# A nanobody against the helix and strand of HypA

The starting design is a 112-residue nanobody that sits with its CDR2 alongside a strand of the target, the hydrogenase maturation factor HypA from an unclassified Candidatus Micrarchaeota archaeon.

Target sequence: MILLHEMHLASELIEEARREGDDICEIEAEVGELAPITCEELLEALGKLVDWQVRLSEKQACVKCGCGFAGRPSIVAREHDLVLFKCPKCGRVPKVLEGDAIILKAVLKGGK

Starting nanobody: EVQLVESGGGLVQAGGSLRLSCVASGITIKDAFMAWYRQPPGNERDWVATIGKNAVAYADSVKGRFTVSRDNAKNTLYLQMNSLEPEDTATYYCWDHDIKIWGQGTLVTVSS

In silico complex, binder last:
Amino acid sequence: MILLHEMHLASELIEEARREGDDICEIEAEVGELAPITCEELLEALGKLVDWQVRLSEKQACVKCGCGFAGRPSIVAREHDLVLFKCPKCGRVPKVLEGDAIILKAVLKGGK
Amino acid sequence: EVQLVESGGGLVQAGGSLRLSCVASGITIKDAFMAWYRQPPGNERDWVATIGKNAVAYADSVKGRFTVSRDNAKNTLYLQMNSLEPEDTATYYCWDHDIKIWGQGTLVTVSS
Repeated sequence: MILLHEMHLASELIEEARREGDDICEIEAEVGELAPITCEELLEALGKLVDWQVRLSEKQACVKCGCGFAGRPSIVAREHDLVLFKCPKCGRVPKVLEGDAIILKAVLKGGK
Repeated sequence: EVQLVESGGGLVQAGGSLRLSCVASGITIKDAFMAWYRQPPGNERDWVATIGKNAVAYADSVKGRFTVSRDNAKNTLYLQMNSLEPEDTATYYCWDHDIKIWGQGTLVTVSS
């Protein structure tokens, strides 16, 4: 079952890709581990919307905490559109530096 | 009865390669959303790679070294693992996302 927010996120990525042109054959994107969608969920949603080749990779998150910790957060739980995480050193909610977004990395067009 | 059976695990030196197989019976895996997961000793099961009809996705730690593929004629999913590192040591599991079944796993041990 694909949820409405997953279809919305997939549609936004498709719209971003289509700003490159109308003859797309493949896209490459990164999905942050703290993003409100997993690679598998995004692949399923994209497969229902386009017939393109799709290459995704997960991007590990990096956070910085007021306690001095910098690195990968401790992930507590993942729900449909929410990732709960904390600083592994002190347990507080740290600032996310990277790994919370879906990033379009490449668009390949047909005719090559 | 629906089954996924992994094979191809073993002991390999760092820098080496292995090819894992997952043979499906009782279902056809053509165009199915299939995945590889791994469970390192004493740790939780981690996502490795996913394949769909026109799509692949990889965890950050394996991108560029591992390739997921399938052979429809043999009803078999593959994981080609190159440039193996000791951190790749784990029991590897095949997963069918659509019917939510696991294989029994195959052990990969990478020695330094």

Numbering runs sequentially along each chain, without an antibody scheme. Binder N54, V56 and Y58 form backbone hydrogen bonds with target V54, L56 and E58, much like neighbouring strands in a sheet. Next to this pairing, a target helix presents C39, E40, L43 and E44 to binder F33, Y37, W47, T50, A55 and A57. Binder D60 and K63 lie near the strand's far end.

All structures and effects here come from computer predictions of the interface, and none has been checked experimentally. Each step edits the incumbent, the best design so far, and is compared with it.

## The CDR2 strand

The first step is Y58F, which removes the hydroxyl from a binder residue whose backbone pairs with target L56 and E58. It is predicted to be harmless but no real help, so the starting design stays. F58 keeps both backbone bonds, while binder T50 loses its packing on target L43. The hydroxyl seems to contribute little.

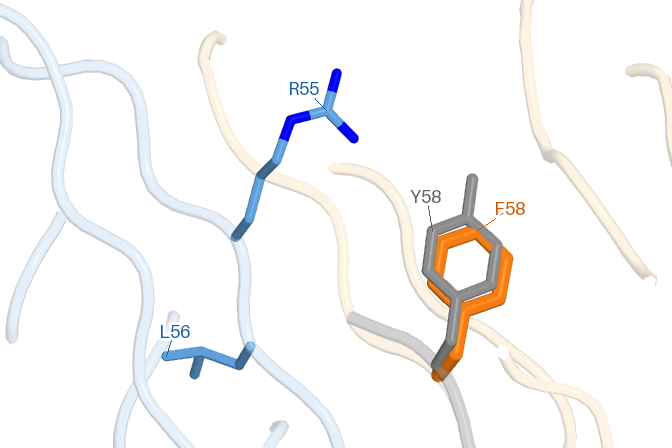
Y58F beside target R55 and L56, with the old side chain gray, the new one orange and target residues blue. Only one of the repeated predictions is pictured each time, with dashes for its possible hydrogen bonds; the text counts only contacts that most of the models share.

The next step combines N54Y with Y58F. Binder N54, in CDR2, packs against and hydrogen-bonds to target Q53, and its backbone pairs with target V54. The variant ranks far worse and cannot be placed reliably on the target. Since Y58F alone changed little, suspicion falls on the bulky ring at 54.

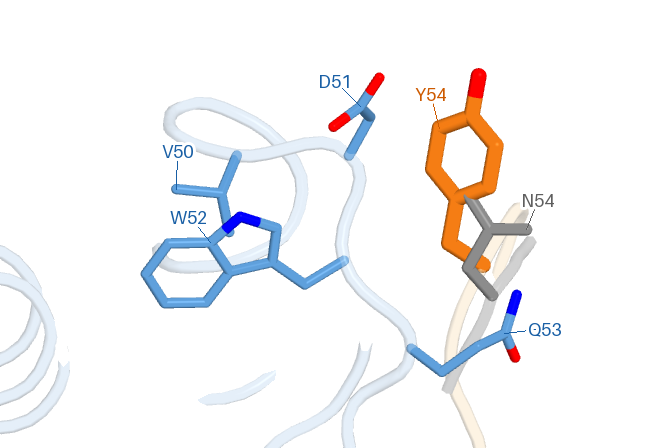
N54Y with target V50, D51, W52 and Q53.

V56K changes the middle of the paired strand, where the binder's valine bonds through its backbone to target V54 and L56 and rests against target R55. The edit is predicted to be very harmful, leaving no trustworthy binding geometry. Valine suits a strand well, whereas lysine is flexible and probably brings a positive charge too near the arginine.

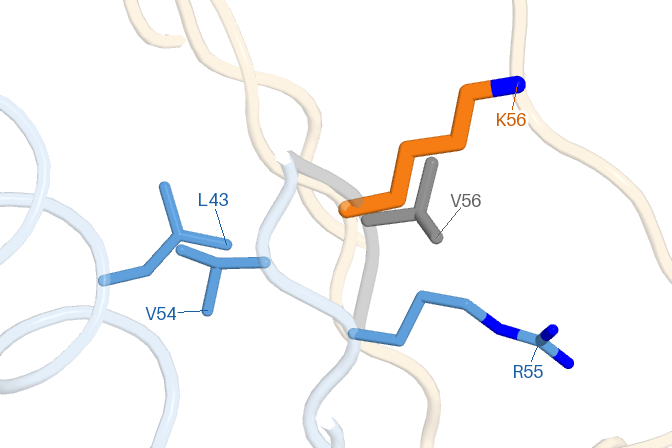
V56K with target L43, V54 and R55.

N54I replaces the binder amide that touches target Q53 with a branched hydrocarbon. This design comes out far behind in the prediction, and its placement is uncertain. Isoleucine has no side-chain hydrogen bonds to offer, so the position may need asparagine's polarity or its particular shape.

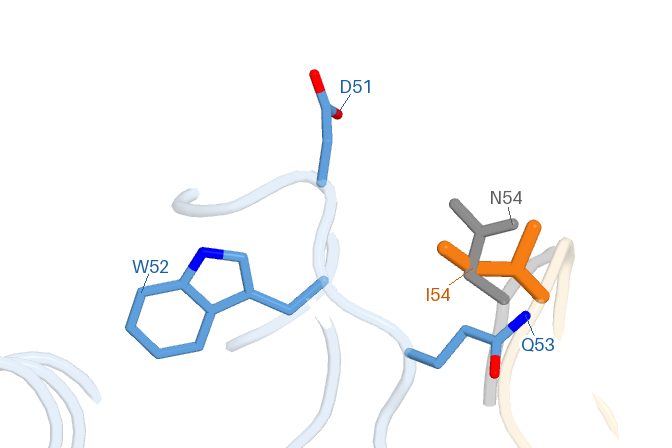
N54I with target D51, W52 and Q53.

## Between the helix and the strand

Binder A57 points its methyl toward target C39, L43 and L56, where helix and strand meet. With A57V, the nanobody is predicted to bind much more weakly and has no convincing docked position. Valine matches the hydrophobic surroundings, but there is probably no room for two more methyls.

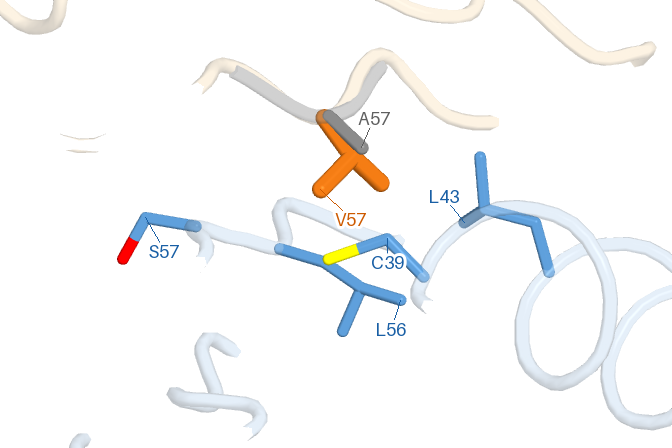
A57V laid onto the earlier design's pose, with target C39, L43, L56 and S57.

A35K and T50K arrive together. Binder A35, in CDR1, only grazes target E40, while T50, in CDR2, hydrogen-bonds to E40 and packs on it and on L43. The pair ranks far worse, with no dependable model of the complex. Lysines near a glutamate sound attractive, but these long chains may not fit. Neither edit can be blamed individually.

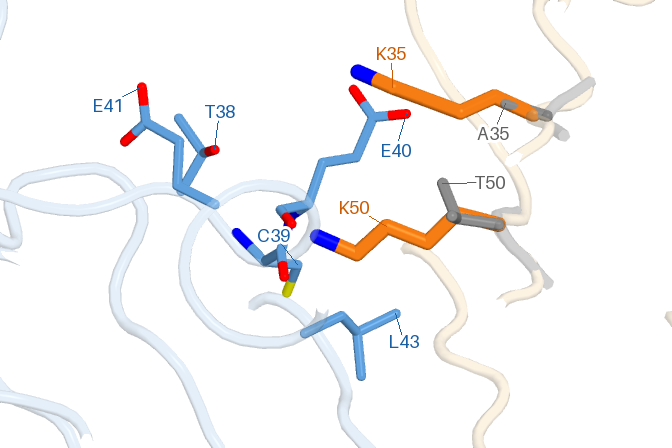
T50K and A35K laid onto the earlier design's pose, with target T38, C39, E40, E41 and L43.

## The outer face and far end of the strand

Y58W enlarges the ring of a binder residue whose contacts so far are backbone bonds to target L56 and E58. It comes out ahead in the prediction and becomes the incumbent. W58 preserves those bonds and adds packing on target R55, although binder A55 loses touch with target V54. The broad indole probably offers arginine a surface that tyrosine and phenylalanine do not, perhaps with some cation–π attraction.

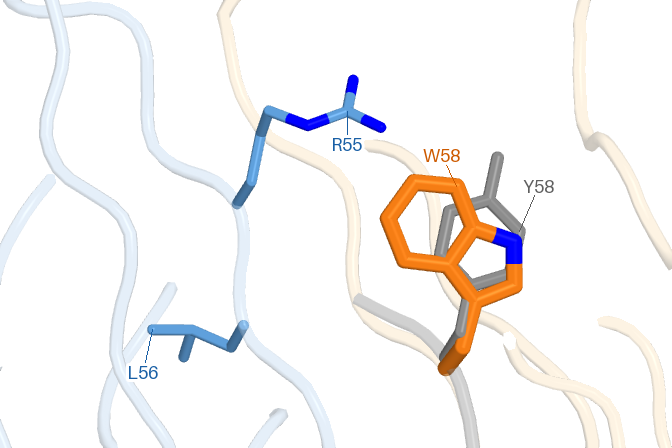
Y58W with target R55 and L56.

On this W58 background, A59H edits the neighbouring CDR2 residue, which has only a glancing contact with target E58. The result is expected to be a much weaker binder, and the prediction cannot settle on how it sits. So faint a contact does not explain this, though a ring might disturb the end of the paired strand.

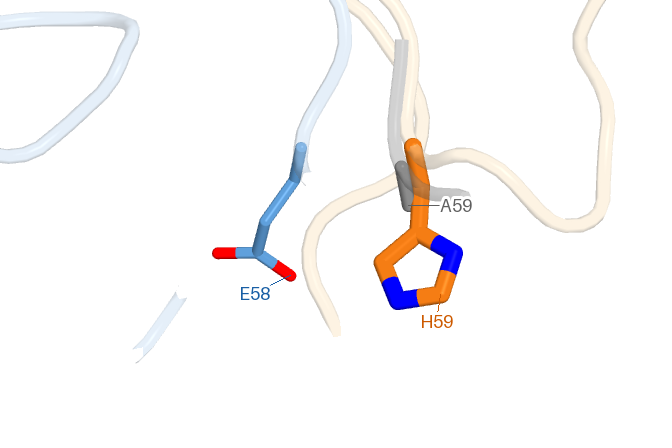
A59H with target E58.

## Around target L43 and Q53

A55V enlarges a CDR2 alanine that leans on target L43. It ranks worse and is dropped. V55 touches both L43 and target V54, and binder W47 gains a hydrogen bond to target E40. Binder N54 trades its bond to target Q53 for bonds to the backbone of target V50 and W52, while binder A57 loses target C39. The extra bulk may shift the strand at some cost to the fit nearby.

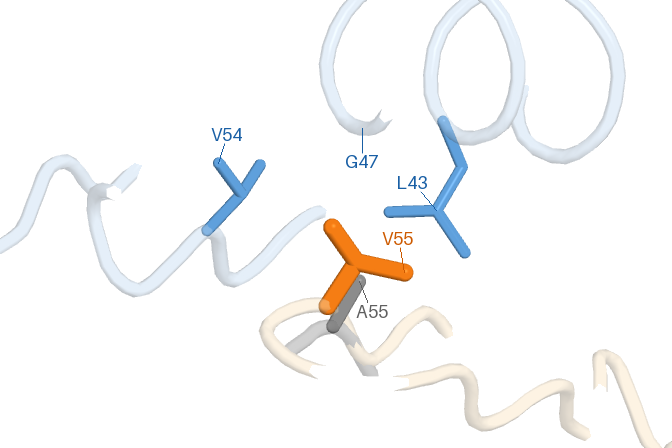
A55V with target L43, G47 and V54.

T50I removes the binder hydroxyl that bonds to target E40, keeping a branched side chain near target L43. It is predicted to be very harmful, and no reliable complex emerges. Isoleucine likely crowds the glutamate while depriving it of a polar partner.

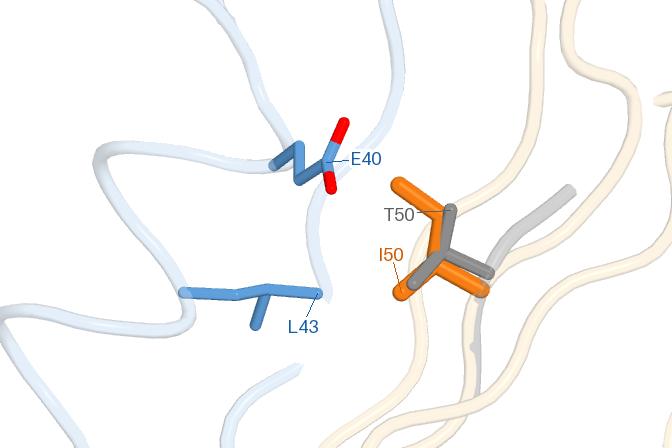
T50I with target E40 and L43.

N54Y now appears alone on the W58 incumbent, again replacing the binder's contact with target Q53. It comes out far behind in the prediction, without a credible placement. This edit is therefore enough to do the damage. Tyrosine can hydrogen-bond, so together with N54I this suggests that the site needs a compact polar group.

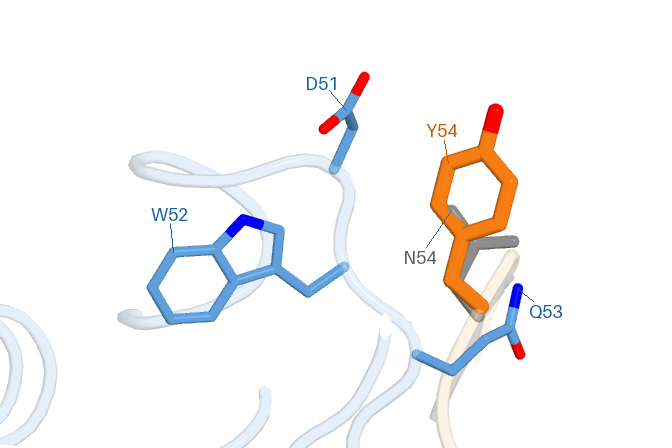
N54Y with target D51, W52 and Q53.

## The helix face and adjoining CDR2

Binder F33, in CDR1, lies against target L43 and E44. F33W is predicted to bind far more weakly, with the nanobody's position left uncertain. The larger ring may be too much to fit against the helix.

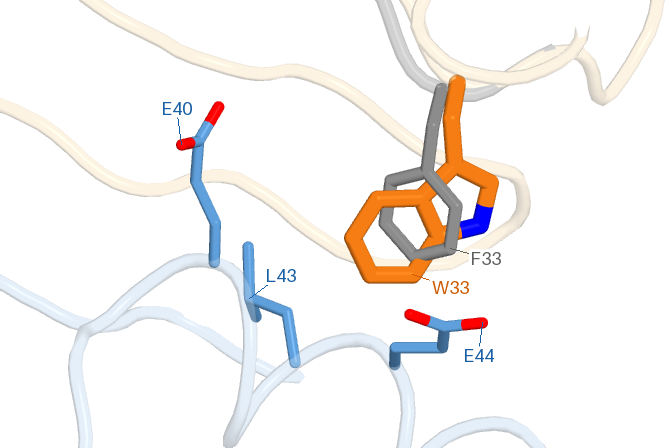
F33W with target E40, L43 and E44.

The following step pairs F33T with V56S, shrinking the binder side chains that touch target L43 and E44 on the helix and R55 on the strand. It ranks far worse. T33 makes no consistent target contact, and S56 keeps its backbone bonds but loses R55. Binder A55 regains target V54, binder A57 loses L43, and binder D98 comes near the like-charged E44. Lost packing is a plausible cause, but the two edits cannot be separated.

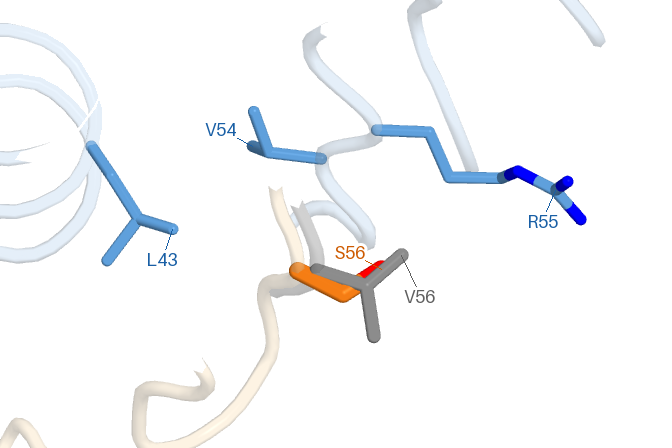
V56S with target L43, V54 and R55.

A57P puts proline at the binder position facing target C39, L43 and L56. The variant is expected to be a far weaker binder and yields no convincing complex. Proline adds bulk, as valine did, and its constrained backbone probably distorts the paired strand as well.

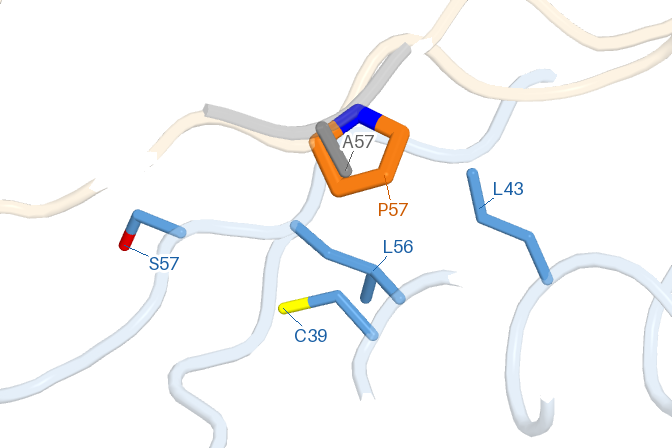
A57P laid onto the earlier design's pose, with target C39, L43, L56 and S57.

T50Y swaps the binder's short hydrogen-bond donor to target E40 for a long aromatic one. It too is predicted to be very harmful, with no dependable placement. A hydroxyl alone seems insufficient: tyrosine, isoleucine and lysine are all larger than threonine, which points to limited space.

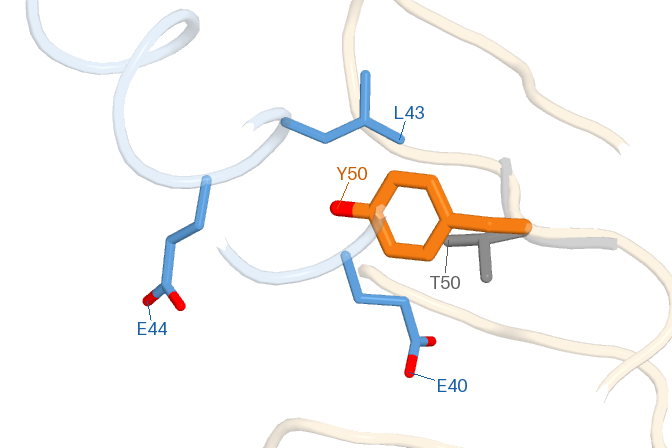
T50Y laid onto the earlier design's pose, with target E40, L43 and E44.

F33L replaces the binder ring on target L43 and E44 with a smaller aliphatic side chain. This design is predicted to bind much more tightly and takes over as the incumbent, carrying W58 along. L33 packs only on E44, but binder H97, in CDR3, now hydrogen-bonds to that glutamate. Leucine may let CDR3 approach the helix, apparently outweighing the accompanying approach of the negatively charged binder D98 to E44.

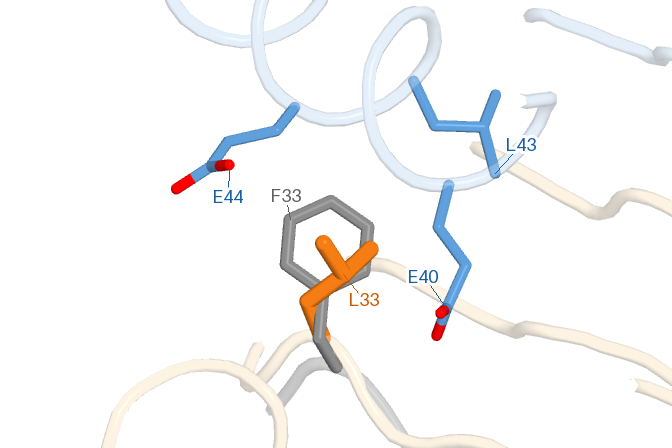
F33L with target E40, L43 and E44.

With L33 and W58 in place, A55V and A57G enlarge one binder alanine, on target L43, and remove the methyl of another, on target C39, L43 and L56. The combination ranks better, and both edits join the incumbent. V55 packs on L43 and target V54, while G57 only brushes L43 and L56. Binder N54 leaves target Q53 for the backbone of target V50 and W52, and binder D60 gains packing on target E58 as binder W47 loses it.

Glycine may make room for the shift that valine imposes, which would explain why A55V ranked worse earlier. However, A57G is never tried alone and position 33 has also changed, so neither edit can take the credit.

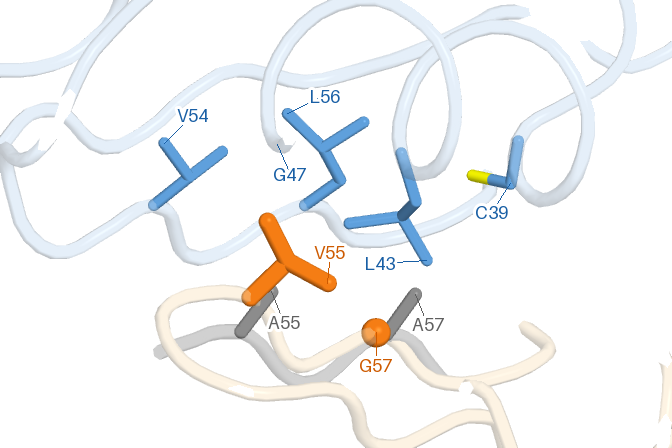
A55V and A57G with target C39, L43, G47, V54 and L56.

L33A trims the binder side chain resting on target E44 to a methyl. It comes out far behind in the prediction and is discarded. A33 has no stable target contact. Binder N54 regains packing on target Q53, but target E40 loses both its packing with binder Y37 and its hydrogen bond from binder T50. Position 33 seems to need enough length to reach the helix and steady the contacts around it.

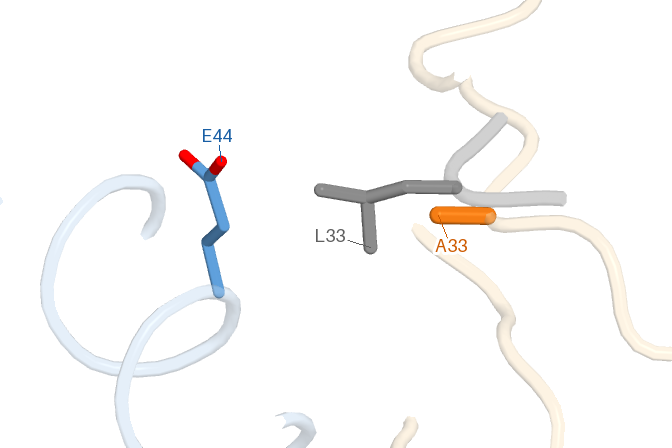
L33A with target E44.

## The whole interface

The best design carries F33L, A55V, A57G and Y58W. It ranks far better than the start, and its interface is predicted with confidence.

Final nanobody: EVQLVESGGGLVQAGGSLRLSCVASGITIKDALMAWYRQPPGNERDWVATIGKNVVGWADSVKGRFTVSRDNAKNTLYLQMNSLEPEDTATYYCWDHDIKIWGQGTLVTVSS

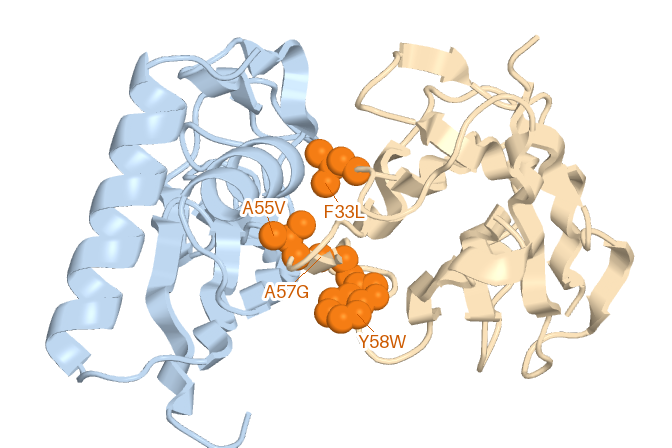
The final complex, with the target pale blue, the binder pale orange and the side chains that differ from the start as orange spheres.

Along the target strand, the predictions favor a binder that keeps its backbone paired with V54, L56 and E58. Target R55 is best served by binder V56 and the broad ring of W58. At the start of the pairing, binder 54 favors asparagine, which can reach the target's loop backbone. At the far end, binder 59 stays alanine, with D60 against target E58 to Q60 and K63 against target S57.

On the helix, the predictions favor hydrogen bonds to target E40 from binder Y37 and a compact T50, with W47 packed alongside. Target E44 suits a medium-sized hydrophobic residue at binder 33, leucine being the best tried, plus a hydrogen bond from H97. Near target L43, binder 57 should stay very small, and valine at 55 is favored only in the design that also has G57 and L33.

The predictions argue against larger residues at binder 50, 54, 57 and 59, proline in the paired strand, lysine beside target R55, and either tryptophan or a very short side chain at binder 33.